# Designing a minibinder for ribosomal RNA small subunit methyltransferase G

The target is ribosomal RNA small subunit methyltransferase G from Bifidobacteriaceae.

Target sequence: MTDELNGSPILNDVLGDALPMLEVFHAKLEREGEPRGLIGPRDVDIIWERHILNSAAIVPFIREATDGMRFKTVADVGSGGGFPGIVAAACLPDHEFTLIEPMERRVEWLEECVNEMGLENVTIIRARSEEVITSLRKDRSKHPYAVVTCRAVAPMTKLSGWTLPLLKPQGRLVALKGRSAPAEIEKAAKMIAKFKGVRPRVVEAPVGPGLESTHVVLVDKK

Starting binder sequence: DDEEFMYNLYSMAGEDVVNELKDYYFGGNLSEEKKALARITIAYAIKKMGITEEEFKEKLKRI

Folding the sequences together gives this model.
């Protein structure tokens, strides 16, 4: 079966100049994504909406958080199949993305995507988030990030410790979450505060004309 | 190990589906359609992860 949104004007309306690169990414996902375990079996017909357009919904929040900054640095934690990191990097060529992924097969996948898409603003680190956090503390030449992104790689209580320490002061966590996001923020309040997060909130972000919105968790770093 | 399982499962299935799988095993009121989808997703995940269903259930309980 082919993707329900193939050829739809929605793709250009939402993705604009990023669409040619994201068509390369979509084609690779369509051939290889499910067999390699990068997308689920329920998603093979809906890669554009479920994964790519959904990921792109965070782009305005990244842009807002980096507005006026000289160095627009973003870390994507647990990048997996490239969501949201690859998509956001394609949409934000003036930002520098670091994709943090611990699993060798997924790092290989991400490297293939970056090369085939021609992305020039992406660095991939094979690591657990905790290792990058430790490295930032030990190496004075390394700098924390303006923005940290992720898609639902863990419950918010755990995710707080994997993401917030990567942020510079006044930085922002921008996380794709599901319908349970409001309850998750309440449950994680203590952990968010422990890692210097403030003003946790959920916003509904548009995905595209006539498409259901997605849930974005925003947490500011003190 | 539990963090690796969490990464794999969440990135493969997404948060809402992971919550469905927890409901399937641990006390949710799932429709018959959602139960059938949960079984398909579990079978897929077990195969990709190379673990038994018993191991999957135990790991799912801990996350």
């Amino acid at each position: 079966m082919t993707d329900e949104l193939n050829g739809s004007p929605i793709l250009n309306d939402v993705l604009g100049d990023a669409l040619p690169m994201l068509e390369v990414f979509h084609a690779k996902l369509e051939r290889e994504g499910e067999p390699r375990g990068l997308i689920g079996p329920r998603d093979v017909d809906i890669i554009w909406e479920r994964h790519i357009l959904n990921s792109a919904a965070i782009v305005p929040f990244i842009r807002e958080a980096t507005d006026g900054m000289r160095f627009k640095t973003v870390a994507d934690v647990g990048s997996g199949g490239g969501f949201p990191g690859i998509v956001a990097a394609a949409c934000l060529p003036d930002h520098e993305f670091t994709l943090i992924e611990p699993m060798e097969r997924r790092v290989e996948w991400l490297e293939e995507c970056v090369n085939e898409m021609g992305l020039e603003n992406v660095t991939i680190i094979r690591a657990r988030s905790e290792e990058v956090i430790t490295s930032l503390r030990k190496d004075r030449s390394k700098h924390p990030y303006a923005v940290v992104t992720c898609r639902a790689v863990a419950p918010m209580t755990k995710l707080s410790g994997w993401t917030l320490p990567l942020l510079k002061p006044q930085g922002r966590l921008v996380a794709l979450k599901g319908r349970s996001a409001p309850a998750e923020i309440e449950k994680a309040a203590k952990m968010i505060a422990k890692f210097k997060g403030v003003r946790p909130r959920v916003v509904e972000a548009p995905v595209g004309p006539g498409l259901e919105s997605t849930h974005v968790v925003l947490v500011d770093k003190k | 190990d539990d963090e690796e399982f969490m990464y794999n499962l969440y990135s493969m299935a997404g948060e809402d589906v992971v919550n469905e799988l927890k409901d399937y095993y641990f006390g949710g009121n799932l429709s018959e359609e959602k139960k059938a989808l949960a079984r398909i997703t579990i079978a897929y995940a077990i195969k990709k992860m190379g673990i038994t269903e018993e191991e999957f259930k135990e790991k799912l309980k801990r996350i």

Every structure and every effect on binding described here comes from computer prediction, not from measurement.

## Trial 1

Q: What does the mutation N8→Q do to the starting binder?

A: Predicted binding is essentially unchanged, so the starting design remains the current lead. The amide side chain in helix 1 grows by one carbon, but neither version can be placed reliably on the target.

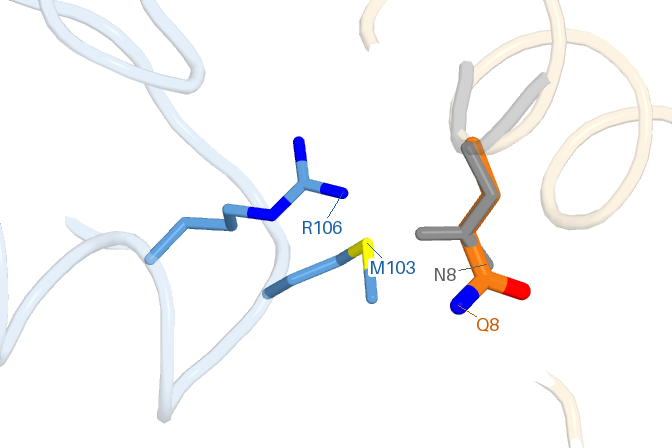
N8→Q near target M103 and R106, with the old side chain gray, the new one orange and target residues blue. Only one of the repeated predictions is pictured each time, with dashes for its possible hydrogen bonds; a bond that most other predictions lack is treated as absent in the text.

## Trial 2

Q: How about E3→D/M6→S, both in helix 1?

A: The pair is predicted to be harmless but no help, and is not kept. With these shorter side chains, the binder's placement stays uncertain.

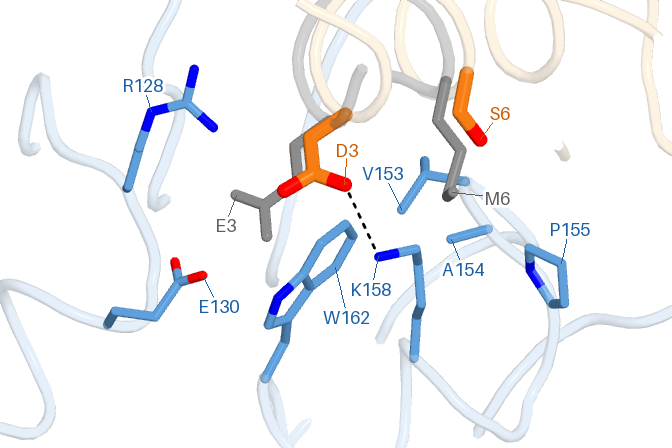
E3→D/M6→S near target R128, E130, P155, K158 and W162.

## Trial 3

Q: What follows from E4→Q/Y44→R?

A: Predicted binding is reduced. Helix 1 loses an acid and helix 3 trades a ring for a positive charge, but there are no dependable contacts to explain the result.

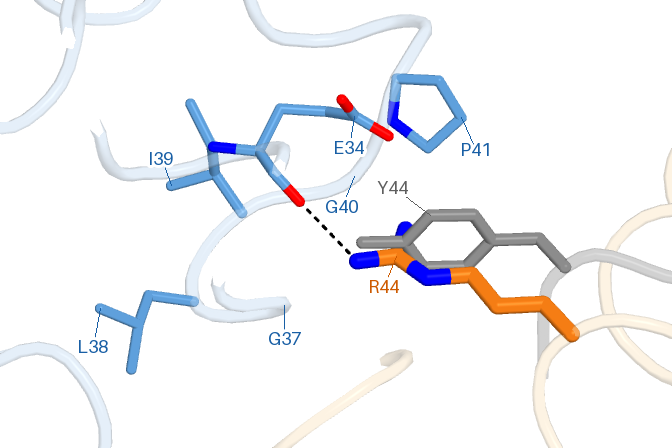
Y44→R near target E34, G37, G40 and P41.

## Trial 4

Q: How does Y7→M/E15→K/K48→L fare, with one mutation in each helix?

A: This variant is a poorer predicted binder and is set aside. It too lacks a well-defined position on the target, leaving the cause unknown.

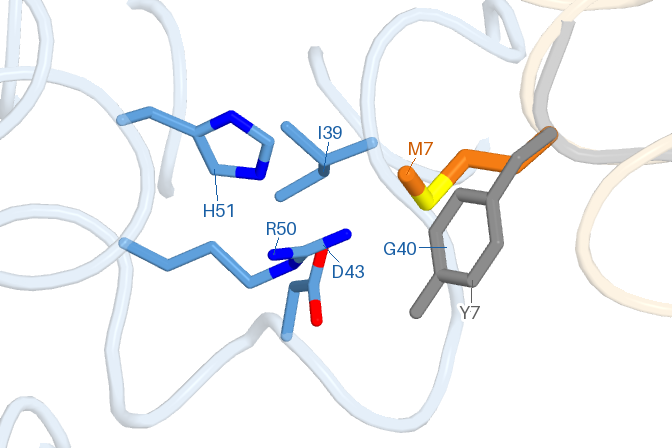
Y7→M, with the old binder laid onto the new pose, near target I39, G40, D43, R50 and H51.

## Trial 5

Q: What happens with T41→D/Y44→F/K48→I, all in helix 3?

A: Predicted binding is improved, and this becomes the current lead. The binder now settles into a defined position. Its D41 forms a salt bridge with target R42, F44 lies against target E34, G37, G40 and P41, and I48 rests on target G37.

An acid complements arginine, while glycine and proline offer a surface that nonpolar side chains can approach closely. Either effect could contribute, and no single mutation can be credited.

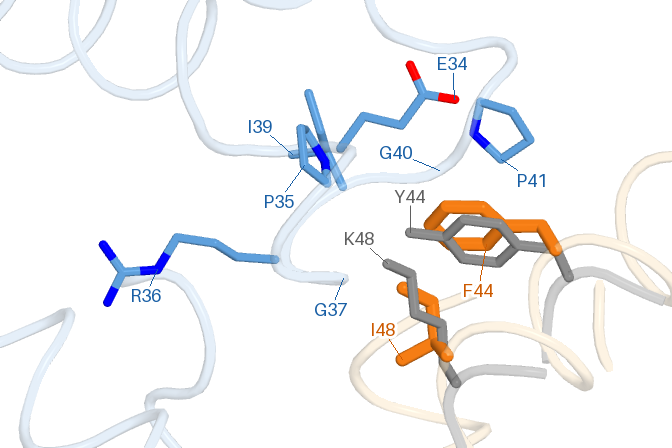
Y44→F/K48→I near target E34, G37, G40 and P41.

## Trial 6

Q: What is the effect of M6→I/D16→Y?

A: The pair is predicted to diminish binding, and the placement becomes uncertain again. In the current lead, M6 nestles against target A154, K158 and W162, while D16 in helix 2 forms a salt bridge with target R179 and a hydrogen bond to its backbone. Losing either the flexible methionine or the charge could be responsible.

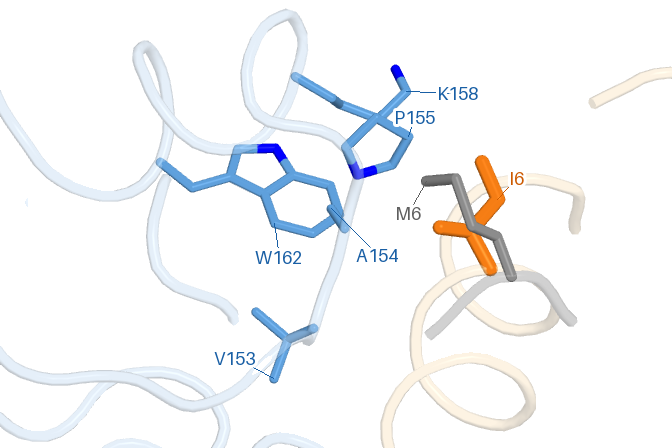
M6→I near target A154, K158 and W162.

## Trial 7

Q: And Y7→D/E20→D/I48→S?

A: Predicted binding is greatly reduced, with no reliable placement left. Binder Y7 normally fits among target G78, E101, P102, M103 and V153 and hydrogen-bonds to E101. Aspartate would fill less of that space and put an acid near an acid. Serine also gives up the bulk that I48 sets against target G37, whereas binder E20 has no consistent contact to lose.

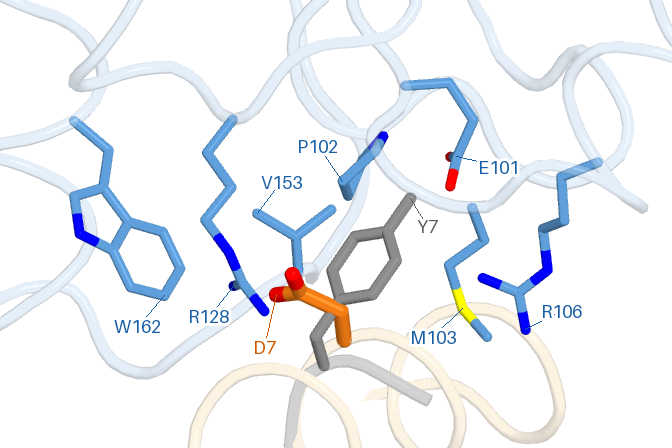
Y7→D near target E101, P102, M103 and V153.

## Trial 8

Q: What comes of S11→W/I40→W?

A: The combination is computed to be unfavorable. In the current lead, S11 hydrogen-bonds to target R106 and I40 leans on target P41. Tryptophan may be too large at one or both sites, though the new placement is too uncertain to show this.

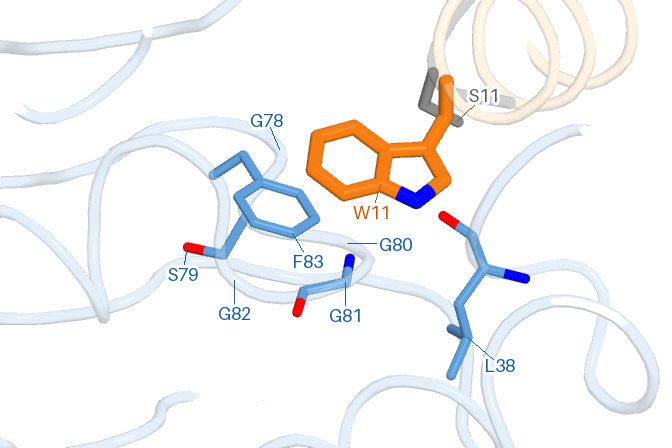
S11→W near target L38, G78, S79 and G80.

## Trial 9

Q: How does N8→Y/A13→L in helix 1 compare?

A: It is predicted to boost binding greatly and becomes the current lead. Y8 keeps the asparagine's contact with target M103 and also reaches target R106. L13 grazes target G40 and P41, where alanine only brushed target R50.

Elsewhere, binder E3 meets target W162, binder E4 forms a salt bridge with target R128, and the backbones of binder M12 and target G40 hydrogen-bond. Binder D16 loses its hydrogen bond to target R179. The gain may reflect a reseating of the helix, and neither mutation is isolated as its cause.

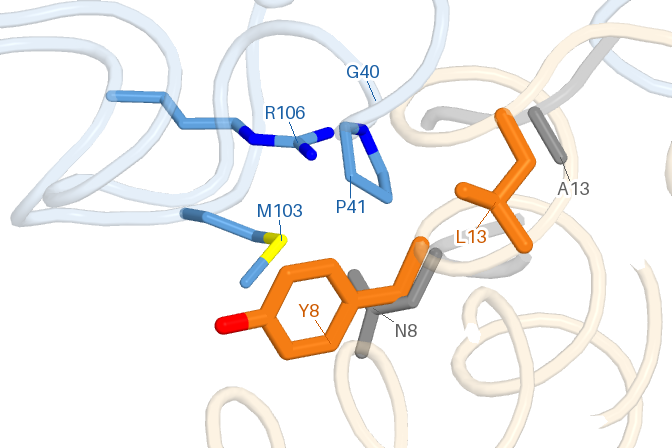
N8→Y/A13→L near target G40, P41, M103 and R106.

## Trial 10

Q: What does M6→Q do?

A: Predicted binding is about the same, and M6 stays. Methionine sits against target A154, P155 and K158, while glutamine only skims target V153, P155 and K158. Close packing here appears dispensable in this design.

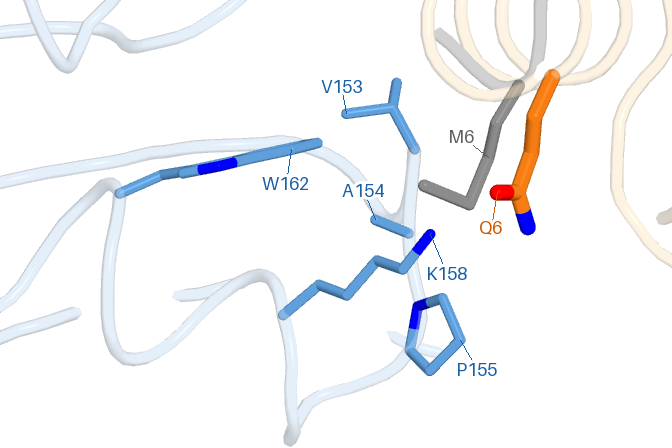
M6→Q near target V153, A154, P155 and K158.

## Trial 11

Q: How does M12→W in helix 1 turn out?

A: It is predicted to be very harmful. Tryptophan contacts target I39 and hydrogen-bonds to its backbone, replacing the backbone bond between M12 and target G40. Binder Y7 also loses its hydrogen bond to target G80, and binder V17 and F44 part from target R42 and G40, respectively. The large ring probably displaces the surrounding interface.

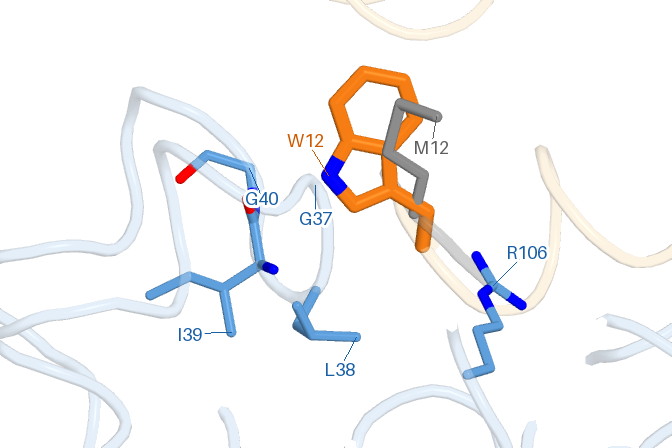
M12→W near target I39, G40 and R106.

## Trial 12

Q: What about D1→E/Y7→F/L37→I?

A: The result is a far poorer predicted binder. Without a hydroxyl, F7 loses the hydrogen bonds to target E101 and G80, though its ring meets target G78, V153 and W162. E1 lacks D1's salt bridge to target R128. Target R42 is left with faint contact from I37 and loses binder V17 and E20 as partners. The missing hydroxyl is a plausible cause, but the other mutations may share the blame.

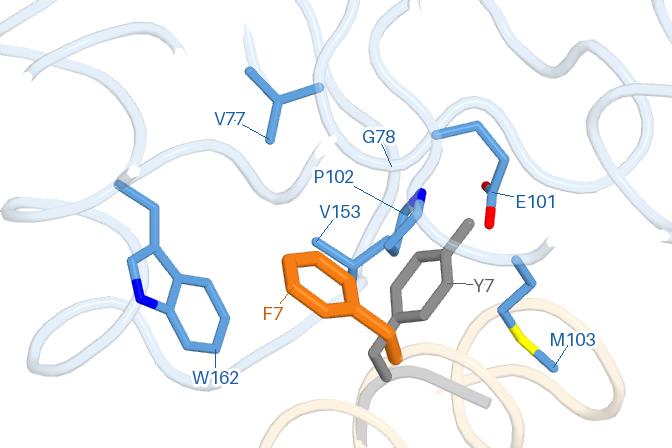
Y7→F near target G78, E101, V153 and W162.

## Trial 13

Q: What is the outcome of I40→N in helix 3?

A: The mutation is computed to be favorable and joins the current lead. Both side chains make only glancing contact with target P41, so the contacts do not explain the gain.

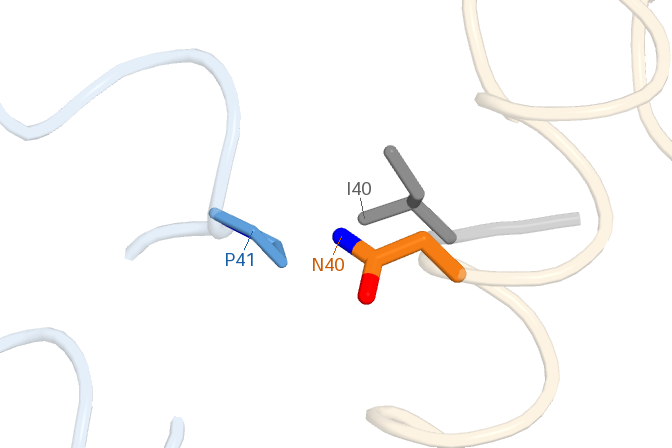
I40→N near target P41.

## Trial 14

Q: How does Y8→Q fare?

A: It is predicted to be harmless, but Y8 is retained. Glutamine keeps the contact with target M103 and gives up target R106, while binder M12 and F44 both reach target G37. An aromatic ring seems optional at this position.

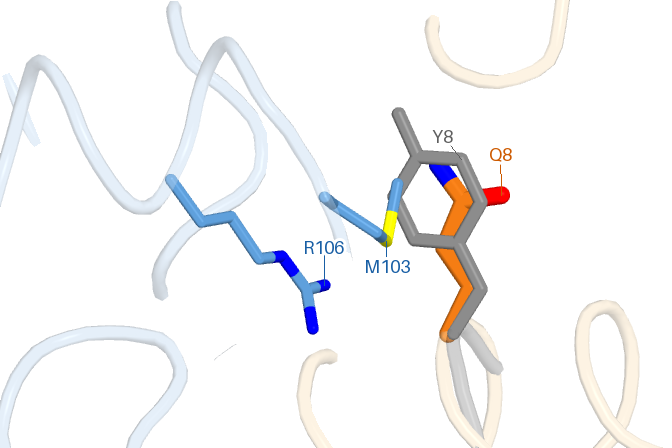
Y8→Q near target M103 and R106.

## Trial 15

Q: What results from Y8→G/L13→F/E20→D?

A: Predicted binding is sharply reduced. G8 hydrogen-bonds to target R106 through its backbone but has no side chain to cover target M103. F13 presses on target G40, and D20 preserves the salt bridge to target R42. Binder M6 and F44 lose touch with target P155 and G40, respectively. Glycine may loosen helix 1, or phenylalanine may crowd the target loop.

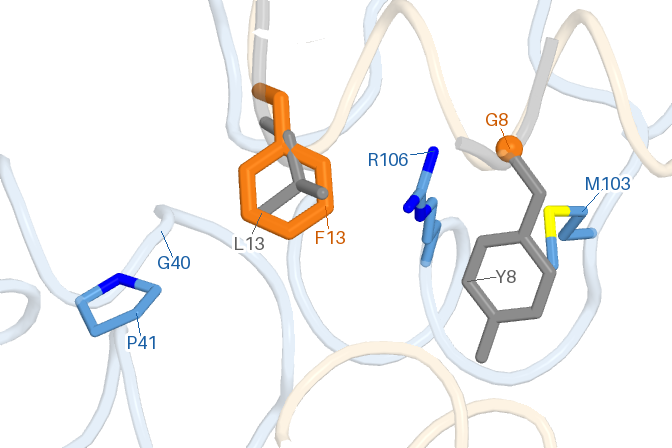
Y8→G/L13→F near target G40, P41, M103 and R106.

## Trial 16

Q: What does I46→A in helix 3 do?

A: Predicted binding is practically unchanged, and the current lead stands. Neither residue consistently reaches the target, which may explain the tolerance, although binder F44 loses its contact with target G40.

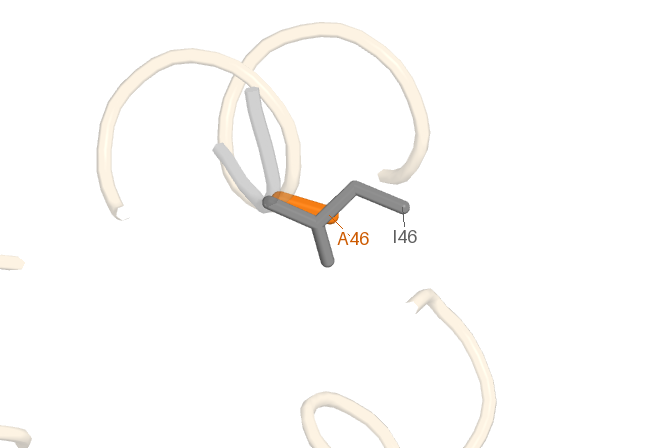
I46→A, with no target residue close enough to be drawn.

## Trial 17

Q: How does Y8→N/D41→S/F44→R compare?

A: The set is computed to be strongly unfavorable. S41 offers target R42 a hydrogen bond in place of a salt bridge. R44 gains a salt bridge with target E34 and hydrogen bonds to the target backbone at E34 and P35, but abandons target G40 and P41. N8 still touches target M103, and its backbone bonds to target R106. The new polar contacts apparently cannot offset the losses.

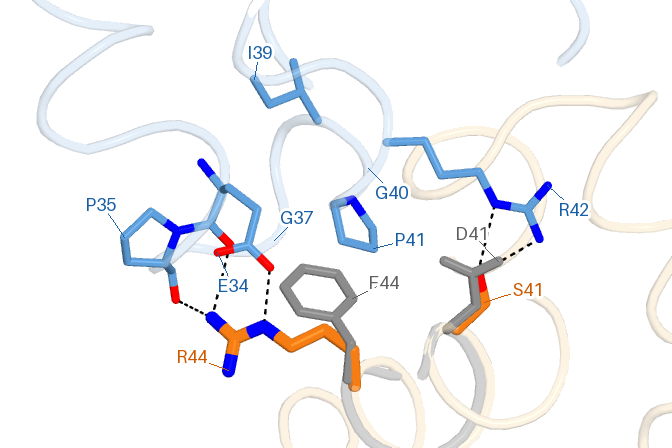
F44→R/D41→S near target E34, P35, G40, P41 and R42.

## The resulting design and what the predictions favor

The best design comes from trial 13. It carries N8→Y/A13→L/I40→N/T41→D/Y44→F/K48→I and is a far better predicted binder than the start, with a confidently modelled interface.

Final sequence: DDEEFMYYLYSMLGEDVVNELKDYYFGGNLSEEKKALARNDIAFAIKIMGITEEEFKEKLKRI

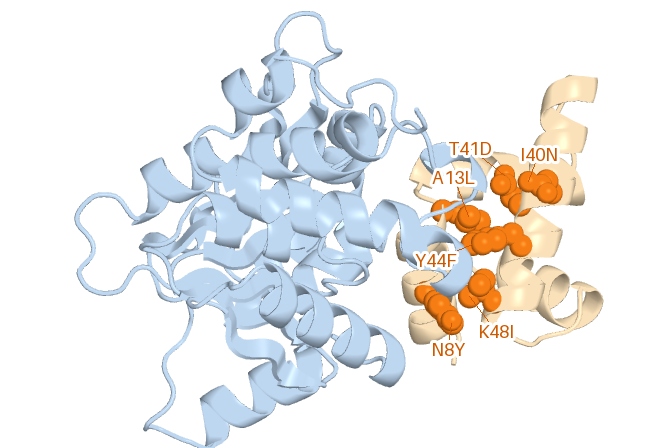
The whole final complex, with the target pale blue, the binder pale orange and side chains that differ from the start as orange spheres.

In helix 1, the predictions favor tyrosine at binder position 7, with its ring against target P102, M103 and V153 and hydrogen bonds to target E101 and G80. Position 8 can cover target M103 with tyrosine or glutamine, and position 6 accepts methionine or glutamine. A small polar S11 suits target R106, and M12 allows backbone pairing with target G40.

Around target R42, they favor acids at binder positions 20 and 41, supported by nonpolar V17 and L37. The target stretch from G37 to P41 is matched by hydrophobic binder residues F44 and I48, with L13 at the edge. Binder position 40 does better with asparagine than isoleucine.

The clearest thing to avoid is tryptophan at binder position 12. The predictions also discourage replacing Y7, putting glycine at position 8 or arginine at 44, and removing the acid at 41, though those warnings rest on trials with several mutations at once.